Designing an Fv Against a Sulfotransferase Domain, One Mutation at a Time

The target is a sulfotransferase domain-containing protein from a viral metagenome, and the binder is an antibody Fv made of a VH and a VL.

Target sequence: MPYFKNDTINLLFIHIPKTGGSSVEFYFSNKFDVPLNNNSLYLFIDDEIKLTKNILVTSSLQHLTYNQMIQNNHLFNIDFNDIKIITIVRNPYKRIISDLFYLEKINSTTSSEEAFDIINDYLVSDDVDNHNIPQYKFIIDENNKIISNISILKTETLTNNMNDLGYADFDRHDNVNINKVNYFDYLNNKSIEVINDFYHLDFVFFNYNKI

Starting Fv, the first baseline: VH: EVQLQQSGAELVKPGASVKLSCTASGFSITTFSMHWVKQRPEQGLEWIGRIEPRKGITKYDPKFQGKATITADTSSNTAYLQLSSLTSEDTAVYYCARGSSMRYWGQGTTLTVSS VL: DIVLTQSQKFMSTSVGDRVSVTCKASQNIIKFLAWYQQKPGQSPKALIYSSTFRYSGVPDRFTGSGSGTDFTLTISNVQSEDLAEYFCQQFRSGLLTFGGGTKLEIK

Every structure and binding outcome below comes from a structure prediction model, not from a laboratory measurement. Residues are numbered sequentially along each chain.

1. Problem: In CDR-H1, VH Phe32 packs on Asp117, Ile118 and Asp121 of a target helix. What happens if this aromatic ring becomes a long, positively charged side chain, F32R? Solution: The mutant scores far below the baseline, which stays unchanged. The model no longer settles on a believable way for the two proteins to dock, so there are no new contacts to read. Opposite charges nearby might have seemed helpful, but arginine probably cannot replace the greasy, aromatic surface that phenylalanine provides.

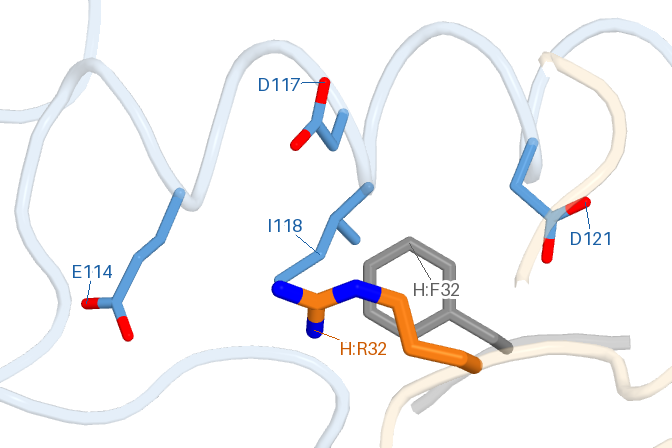
Close-up of VH F32R near target Glu114, Asp117, Ile118 and Asp121, with the old side chain gray, the new one orange and the target's residues blue. Each close-up shows one of several predicted models, with close polar atoms joined by dashes; the text goes by what most predictions agree on, which may be fewer bonds.

2. Problem: Three mutations arrive together: S33T in CDR-H1, E52D in CDR-H2 and, on the VL, G94Q in CDR-L3. VH Ser33 hydrogen-bonds to the target's Asp121 through both its backbone and its side chain. VH Glu52 hydrogen-bonds to Ser125 and packs on Asp127, despite sharing its negative charge. VL Gly94 only grazes Asp126. Can the interface absorb all three? Solution: Binding is predicted to be strongly impaired, and the baseline is kept. Again no reliable docked arrangement emerges. Because the mutations were made together, the loss cannot be pinned on any one of them, and the missing contacts offer no further clue.

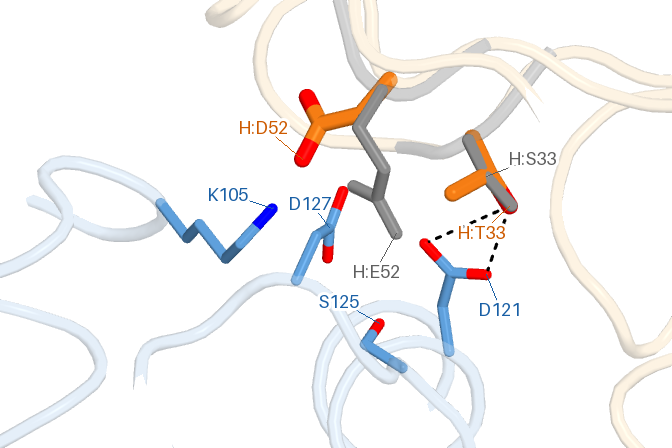
Close-up of VH S33T/E52D near target Lys105, Asp121, Ser125 and Asp127.

3. Problem: VH Ser100, in CDR-H3, is another small residue that hydrogen-bonds to the target's Asp121 with both backbone and side chain. Could a much larger, positively charged residue serve here, as in S100R? Solution: The model scores this mutant far below the baseline, which carries on as before. The predicted complex loses its definition, so the fate of the Asp121 contacts is unknown. Arginine's charge is compatible with aspartate, so its bulk, in a place occupied by a small serine, is the likelier difficulty.

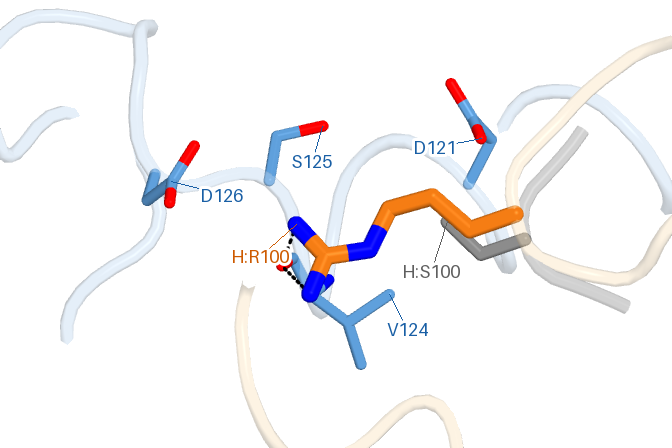
Close-up of VH S100R near target Asp121, Val124, Ser125 and Asp126.

4. Problem: VH Ile57, in CDR-H2, packs on the target's Asp127, a greasy side chain against a charged one. What does a polar replacement do, I57N? Solution: This mutant scores above the baseline and becomes the new one. Asn57 still packs on Asp127 and now hydrogen-bonds to it as well, while VH Arg103 adds packing on Asp117. The likely reason is polarity: asparagine can hydrogen-bond with a charged partner, and the side chain of isoleucine cannot.

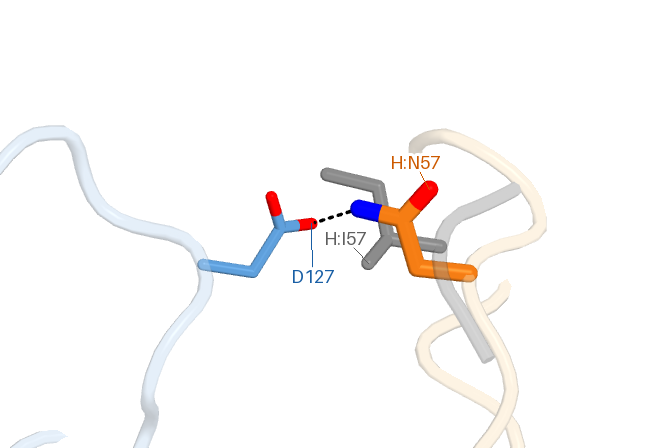
Close-up of VH I57N beside target Asp127.

5. Problem: VH Thr31, in CDR-H1, packs on the target's Lys105. The mutation T31V trades its hydroxyl group for a methyl, keeping nearly the same size. Does the lost polarity matter? Solution: Binding is predicted to improve, and T31V joins I57N in the baseline. Val31 packs on both Lys105 and Ile118, and its backbone hydrogen-bonds to Lys105. Elsewhere, VH Arg103 gains a salt bridge with Glu113. A greasier side chain plausibly suits the neighborhood of Ile118 better.

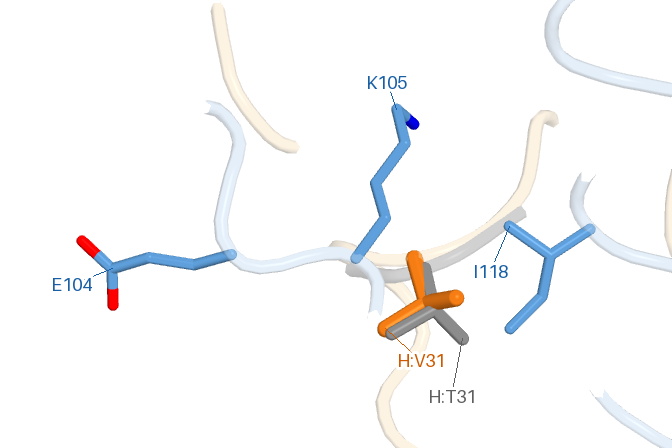
Close-up of VH T31V near target Glu104, Lys105 and Ile118.

6. Problem: On the VL, Phe53 in CDR-L2 packs on the target's Lys190, Glu193 and Val194. F53Y keeps the aromatic ring and adds a hydroxyl. Is that extra polar group worth having? Solution: The two designs are predicted to bind about equally well, so the baseline does not move. Tyr53 still packs on Lys190 and Glu193 and gains a hydrogen bond to Glu193, but its packing on Val194 is gone. The gain and the loss may roughly cancel.

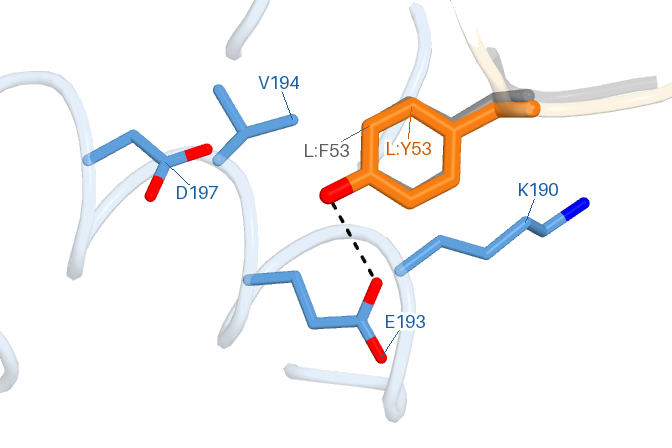
Close-up of VL F53Y near target Lys190, Glu193, Val194 and Asp197.

7. Problem: VH Glu52 sits in an awkward spot in CDR-H2, hydrogen-bonded to the target's Ser125 and packed on Asp127, yet close to the like charges of Asp126 and Asp127. Does E52I, which removes the negative charge, bring relief? Solution: Quite the opposite: the mutant scores far below the baseline, which is retained. Ile52 still packs on Asp127 but loses the hydrogen bond to Ser125. VH Asn57 loses its contacts with Asp127, and Arg103 its salt bridge with Glu113; a new hydrogen bond from VH Lys55 to the backbone of Asp127 does not make up for this. The polar contact with Ser125 probably matters more than the charge clash.

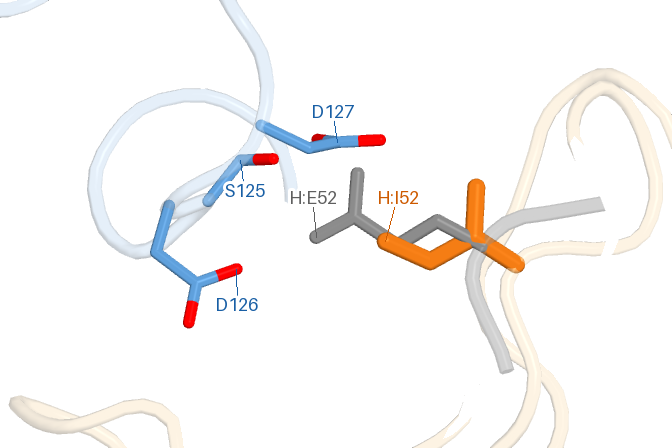
Close-up of VH E52I near target Ser125, Asp126 and Asp127.

8. Problem: VH Phe32 is tested again, now in the improved baseline, where it still packs on the target's Asp117, Ile118 and Asp121. Histidine is also aromatic, but smaller and more polar. Is F32H close enough? Solution: Binding is predicted to be strongly impaired, and the baseline keeps its phenylalanine. His32 packs on Asp117 and Ile118 but no longer on Asp121, and the neighboring Val31 loses its backbone hydrogen bond to Lys105. An aromatic ring alone seems insufficient; phenylalanine's larger, greasier surface is probably what counts.

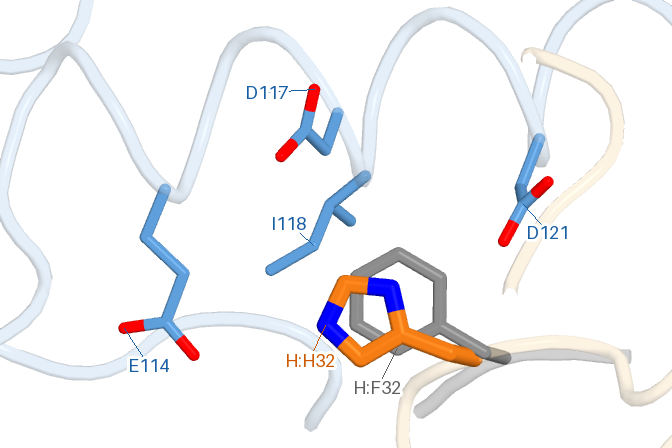
Close-up of VH F32H near target Glu114, Asp117, Ile118 and Asp121.

9. Problem: VH Gly99, in CDR-H3, barely meets the target's Asp121. G99A adds a single methyl group, about the smallest change possible. Can it fill a little space usefully? Solution: The mutant scores below the baseline, which is left as it was. Ala99 does pack on Asp121, but VL Phe32 loses its packing on Val124. The contacts do not fully explain the result, though even a methyl may be unwelcome bulk at this position.

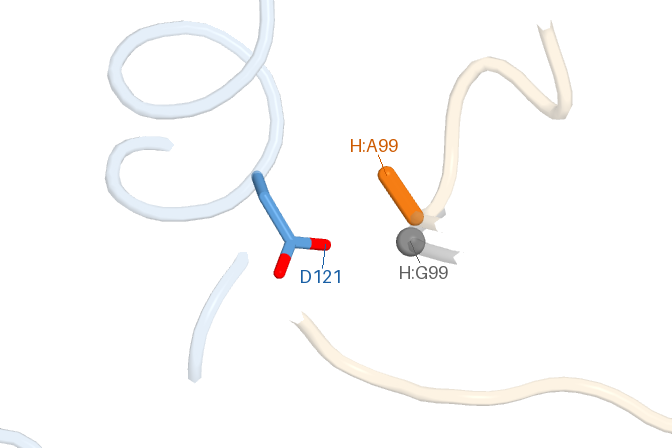
Close-up of VH G99A beside target Asp121.

10. Problem: Three VL mutations come as a set: S50P/R54Y in CDR-L2 and F91L in CDR-L3. Ser50 only brushes the target's Asn120 and Val194, Arg54 hydrogen-bonds to Lys190 through its backbone, and Phe91 packs on Val124. What does the combination do? Solution: It is predicted to improve binding, and all three mutations enter the baseline. Pro50 now packs on Phe116, Lys190, Glu193 and Val194, whereas Tyr54 and Leu91 make only slight contact with Lys190 and Val124. On the VH, Glu52 gains packing on Ser125 and a hydrogen bond to the backbone of Asp126, and Arg54 gains a salt bridge with Asp127. There are losses too: VH Phe32 leaves Asp121, VH Asn57 gives up its hydrogen bond to Asp127, and VL Phe32 no longer packs on Val124. Proline's greasy surface may contribute, but no single mutation can claim the gain.

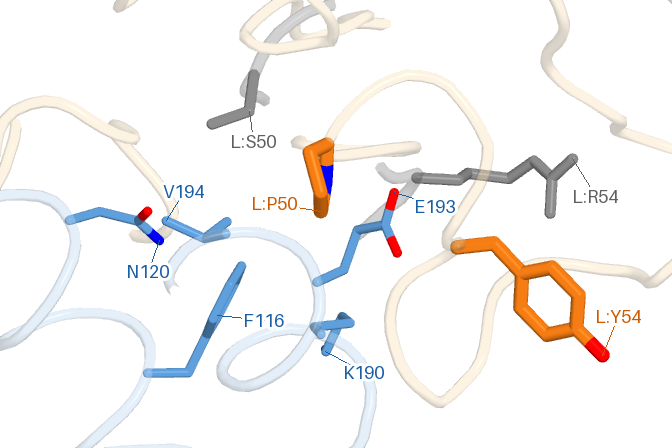
Close-up of VL S50P/R54Y near target Phe116, Asn120, Lys190, Glu193 and Val194.

11. Problem: In the current baseline, VH Phe32 packs on the target's Asp117 and Ile118. Asparagine is small, polar and uncharged. Can F32N work beside those acidic residues? Solution: The mutant falls below the baseline, which stands. Asn32 makes only faint contact with Asp117, Ile118 and Asp121. The backbone hydrogen bond from Val31 to Lys105 disappears, as does the packing of VL Tyr55 on Phe116. Asparagine likely offers too little greasy surface to cover Ile118.

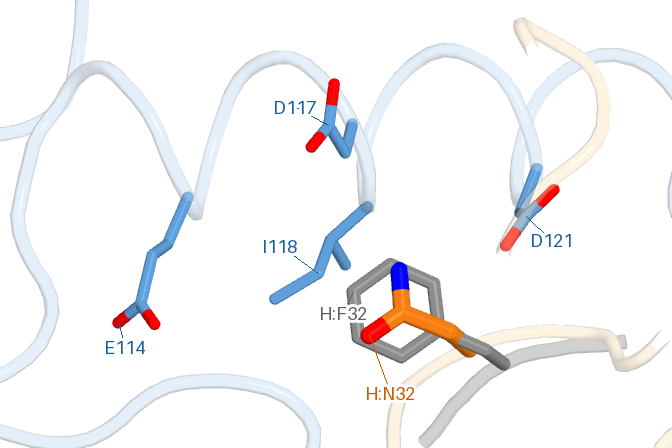
Close-up of VH F32N near target Glu114, Asp117, Ile118 and Asp121.

12. Problem: VL Ser51, in CDR-L2, has no steady contact with the target. Does S51A, which removes its hydroxyl, change anything? Solution: Hardly: the score is level with the baseline, which is not replaced. Ala51 also makes no steady contact, and the only shift noted is that VH Phe32 now packs on Glu114. With no direct role at the interface, the residue can probably lose its polar group at little cost.

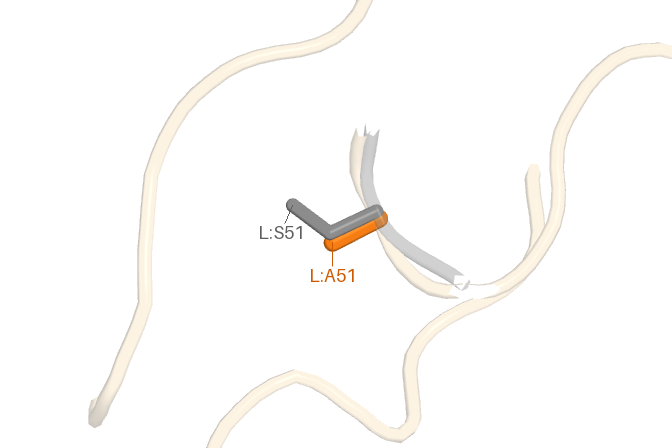
Close-up of VL S51A, with no target residue close enough to be drawn.

13. Problem: VH Glu52 now hydrogen-bonds to the target's Ser125 and to the backbone of Asp126, and packs on Ser125 and Asp127, still with like charges nearby. What if the side chain is removed altogether, E52G? Solution: The model places this mutant far below the baseline, which remains in force. Gly52 merely grazes Asp127, and VH Arg54 loses both its salt bridge with Asp127 and its hydrogen bond to that residue's backbone. Glycine has no side chain with which to make glutamate's polar contacts, the likeliest reason for the drop.

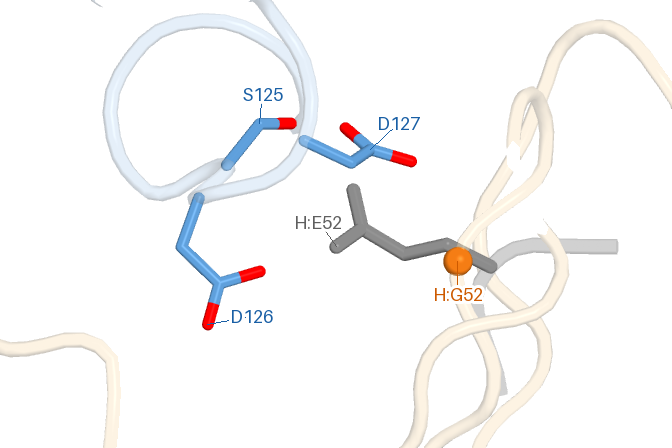
Close-up of VH E52G near target Ser125, Asp126 and Asp127.

14. Problem: F53Y returns on the VL, this time with Pro50, Tyr54 and Leu91 around it. Phe53 packs on the target's Asn189, Lys190 and Glu193. Does the new setting change the verdict? Solution: No clear difference is predicted, and the baseline keeps Phe53. Tyr53 packs on Lys190 and Glu193 and hydrogen-bonds to Glu193, but loses Asn189. Nearby, VL Phe32 stops packing on Asp197 and Pro50 on Lys190. As before, a new polar contact may be offset by lost packing.

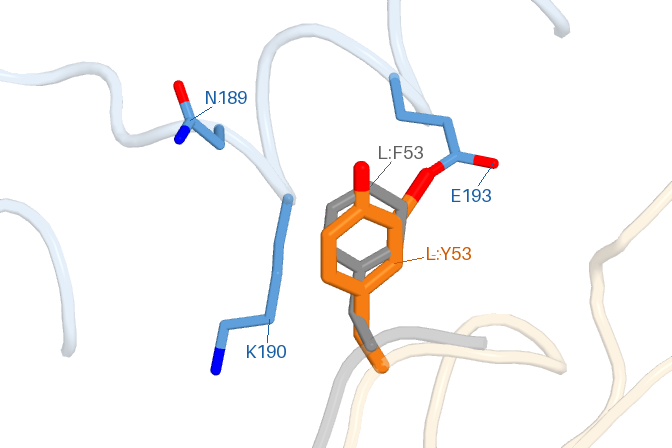
Close-up of VL F53Y near target Asn189, Lys190 and Glu193.

The best design is therefore the baseline set in trial 10, carrying VH T31V/I57N and VL S50P/R54Y/F91L. It is predicted to bind far better than the starting Fv.

Final Fv: VH: EVQLQQSGAELVKPGASVKLSCTASGFSITVFSMHWVKQRPEQGLEWIGRIEPRKGNTKYDPKFQGKATITADTSSNTAYLQLSSLTSEDTAVYYCARGSSMRYWGQGTTLTVSS VL: DIVLTQSQKFMSTSVGDRVSVTCKASQNIIKFLAWYQQKPGQSPKALIYPSTFYYSGVPDRFTGSGSGTDFTLTISNVQSEDLAEYFCQQLRSGLLTFGGGTKLEIK

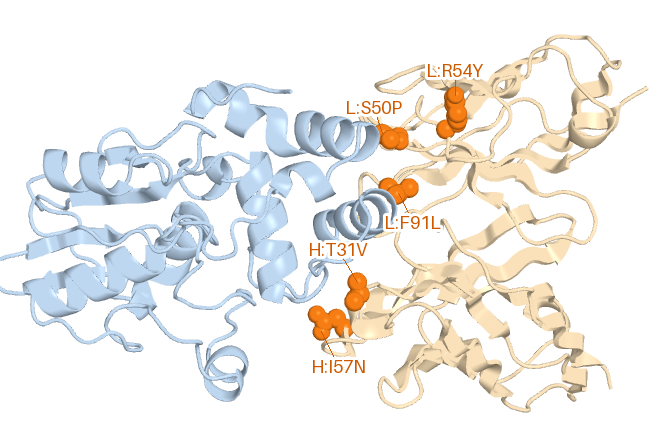
The whole final complex, with the target pale blue, the binder pale orange and the side chains that differ from the start shown as orange spheres.

What this target wants from a binder

The VH faces a strongly acidic surface. In the final model, Arg50 and Lys59 form salt bridges with Asp126, Arg54 with Asp127, Arg98 with Glu114 and Asp117, and Arg103 with Glu113 and Asp117. None of these basic residues was varied, so their importance is inferred from contacts alone. Positive charge is not welcome everywhere, however: the predictions disfavor arginine at VH 32 and VH 100.

At VH 32, they favor phenylalanine over arginine, histidine and asparagine, which suggests a need for a large, greasy ring. At VH 52, keep glutamate: isoleucine and glycine both fare far worse, while aspartate was tried only in company. At VH 100, keep the small serine that bonds to Asp121, and at VH 99, glycine over alanine. Ser33 makes similar contacts with Asp121, but its only replacement came in a group, so its own weight is unsettled. Valine at VH 31 and asparagine at VH 57 each helped when introduced alone, although Asn57's hydrogen bond to Asp127 is absent from the final model.

The VL meets a more mixed surface around Phe116, Lys190, Glu193, Val194 and Phe198. Position 53 accepts phenylalanine or tyrosine about equally, and position 51 tolerates serine or alanine. Proline at 50, tyrosine at 54 and leucine at 91 are favored as a set, with their separate contributions unknown. Overall, the predictions favor basic residues facing the acids, a greasy ring at VH 32 and glutamate at VH 52, and they advise against bulk at VH 99 and 100.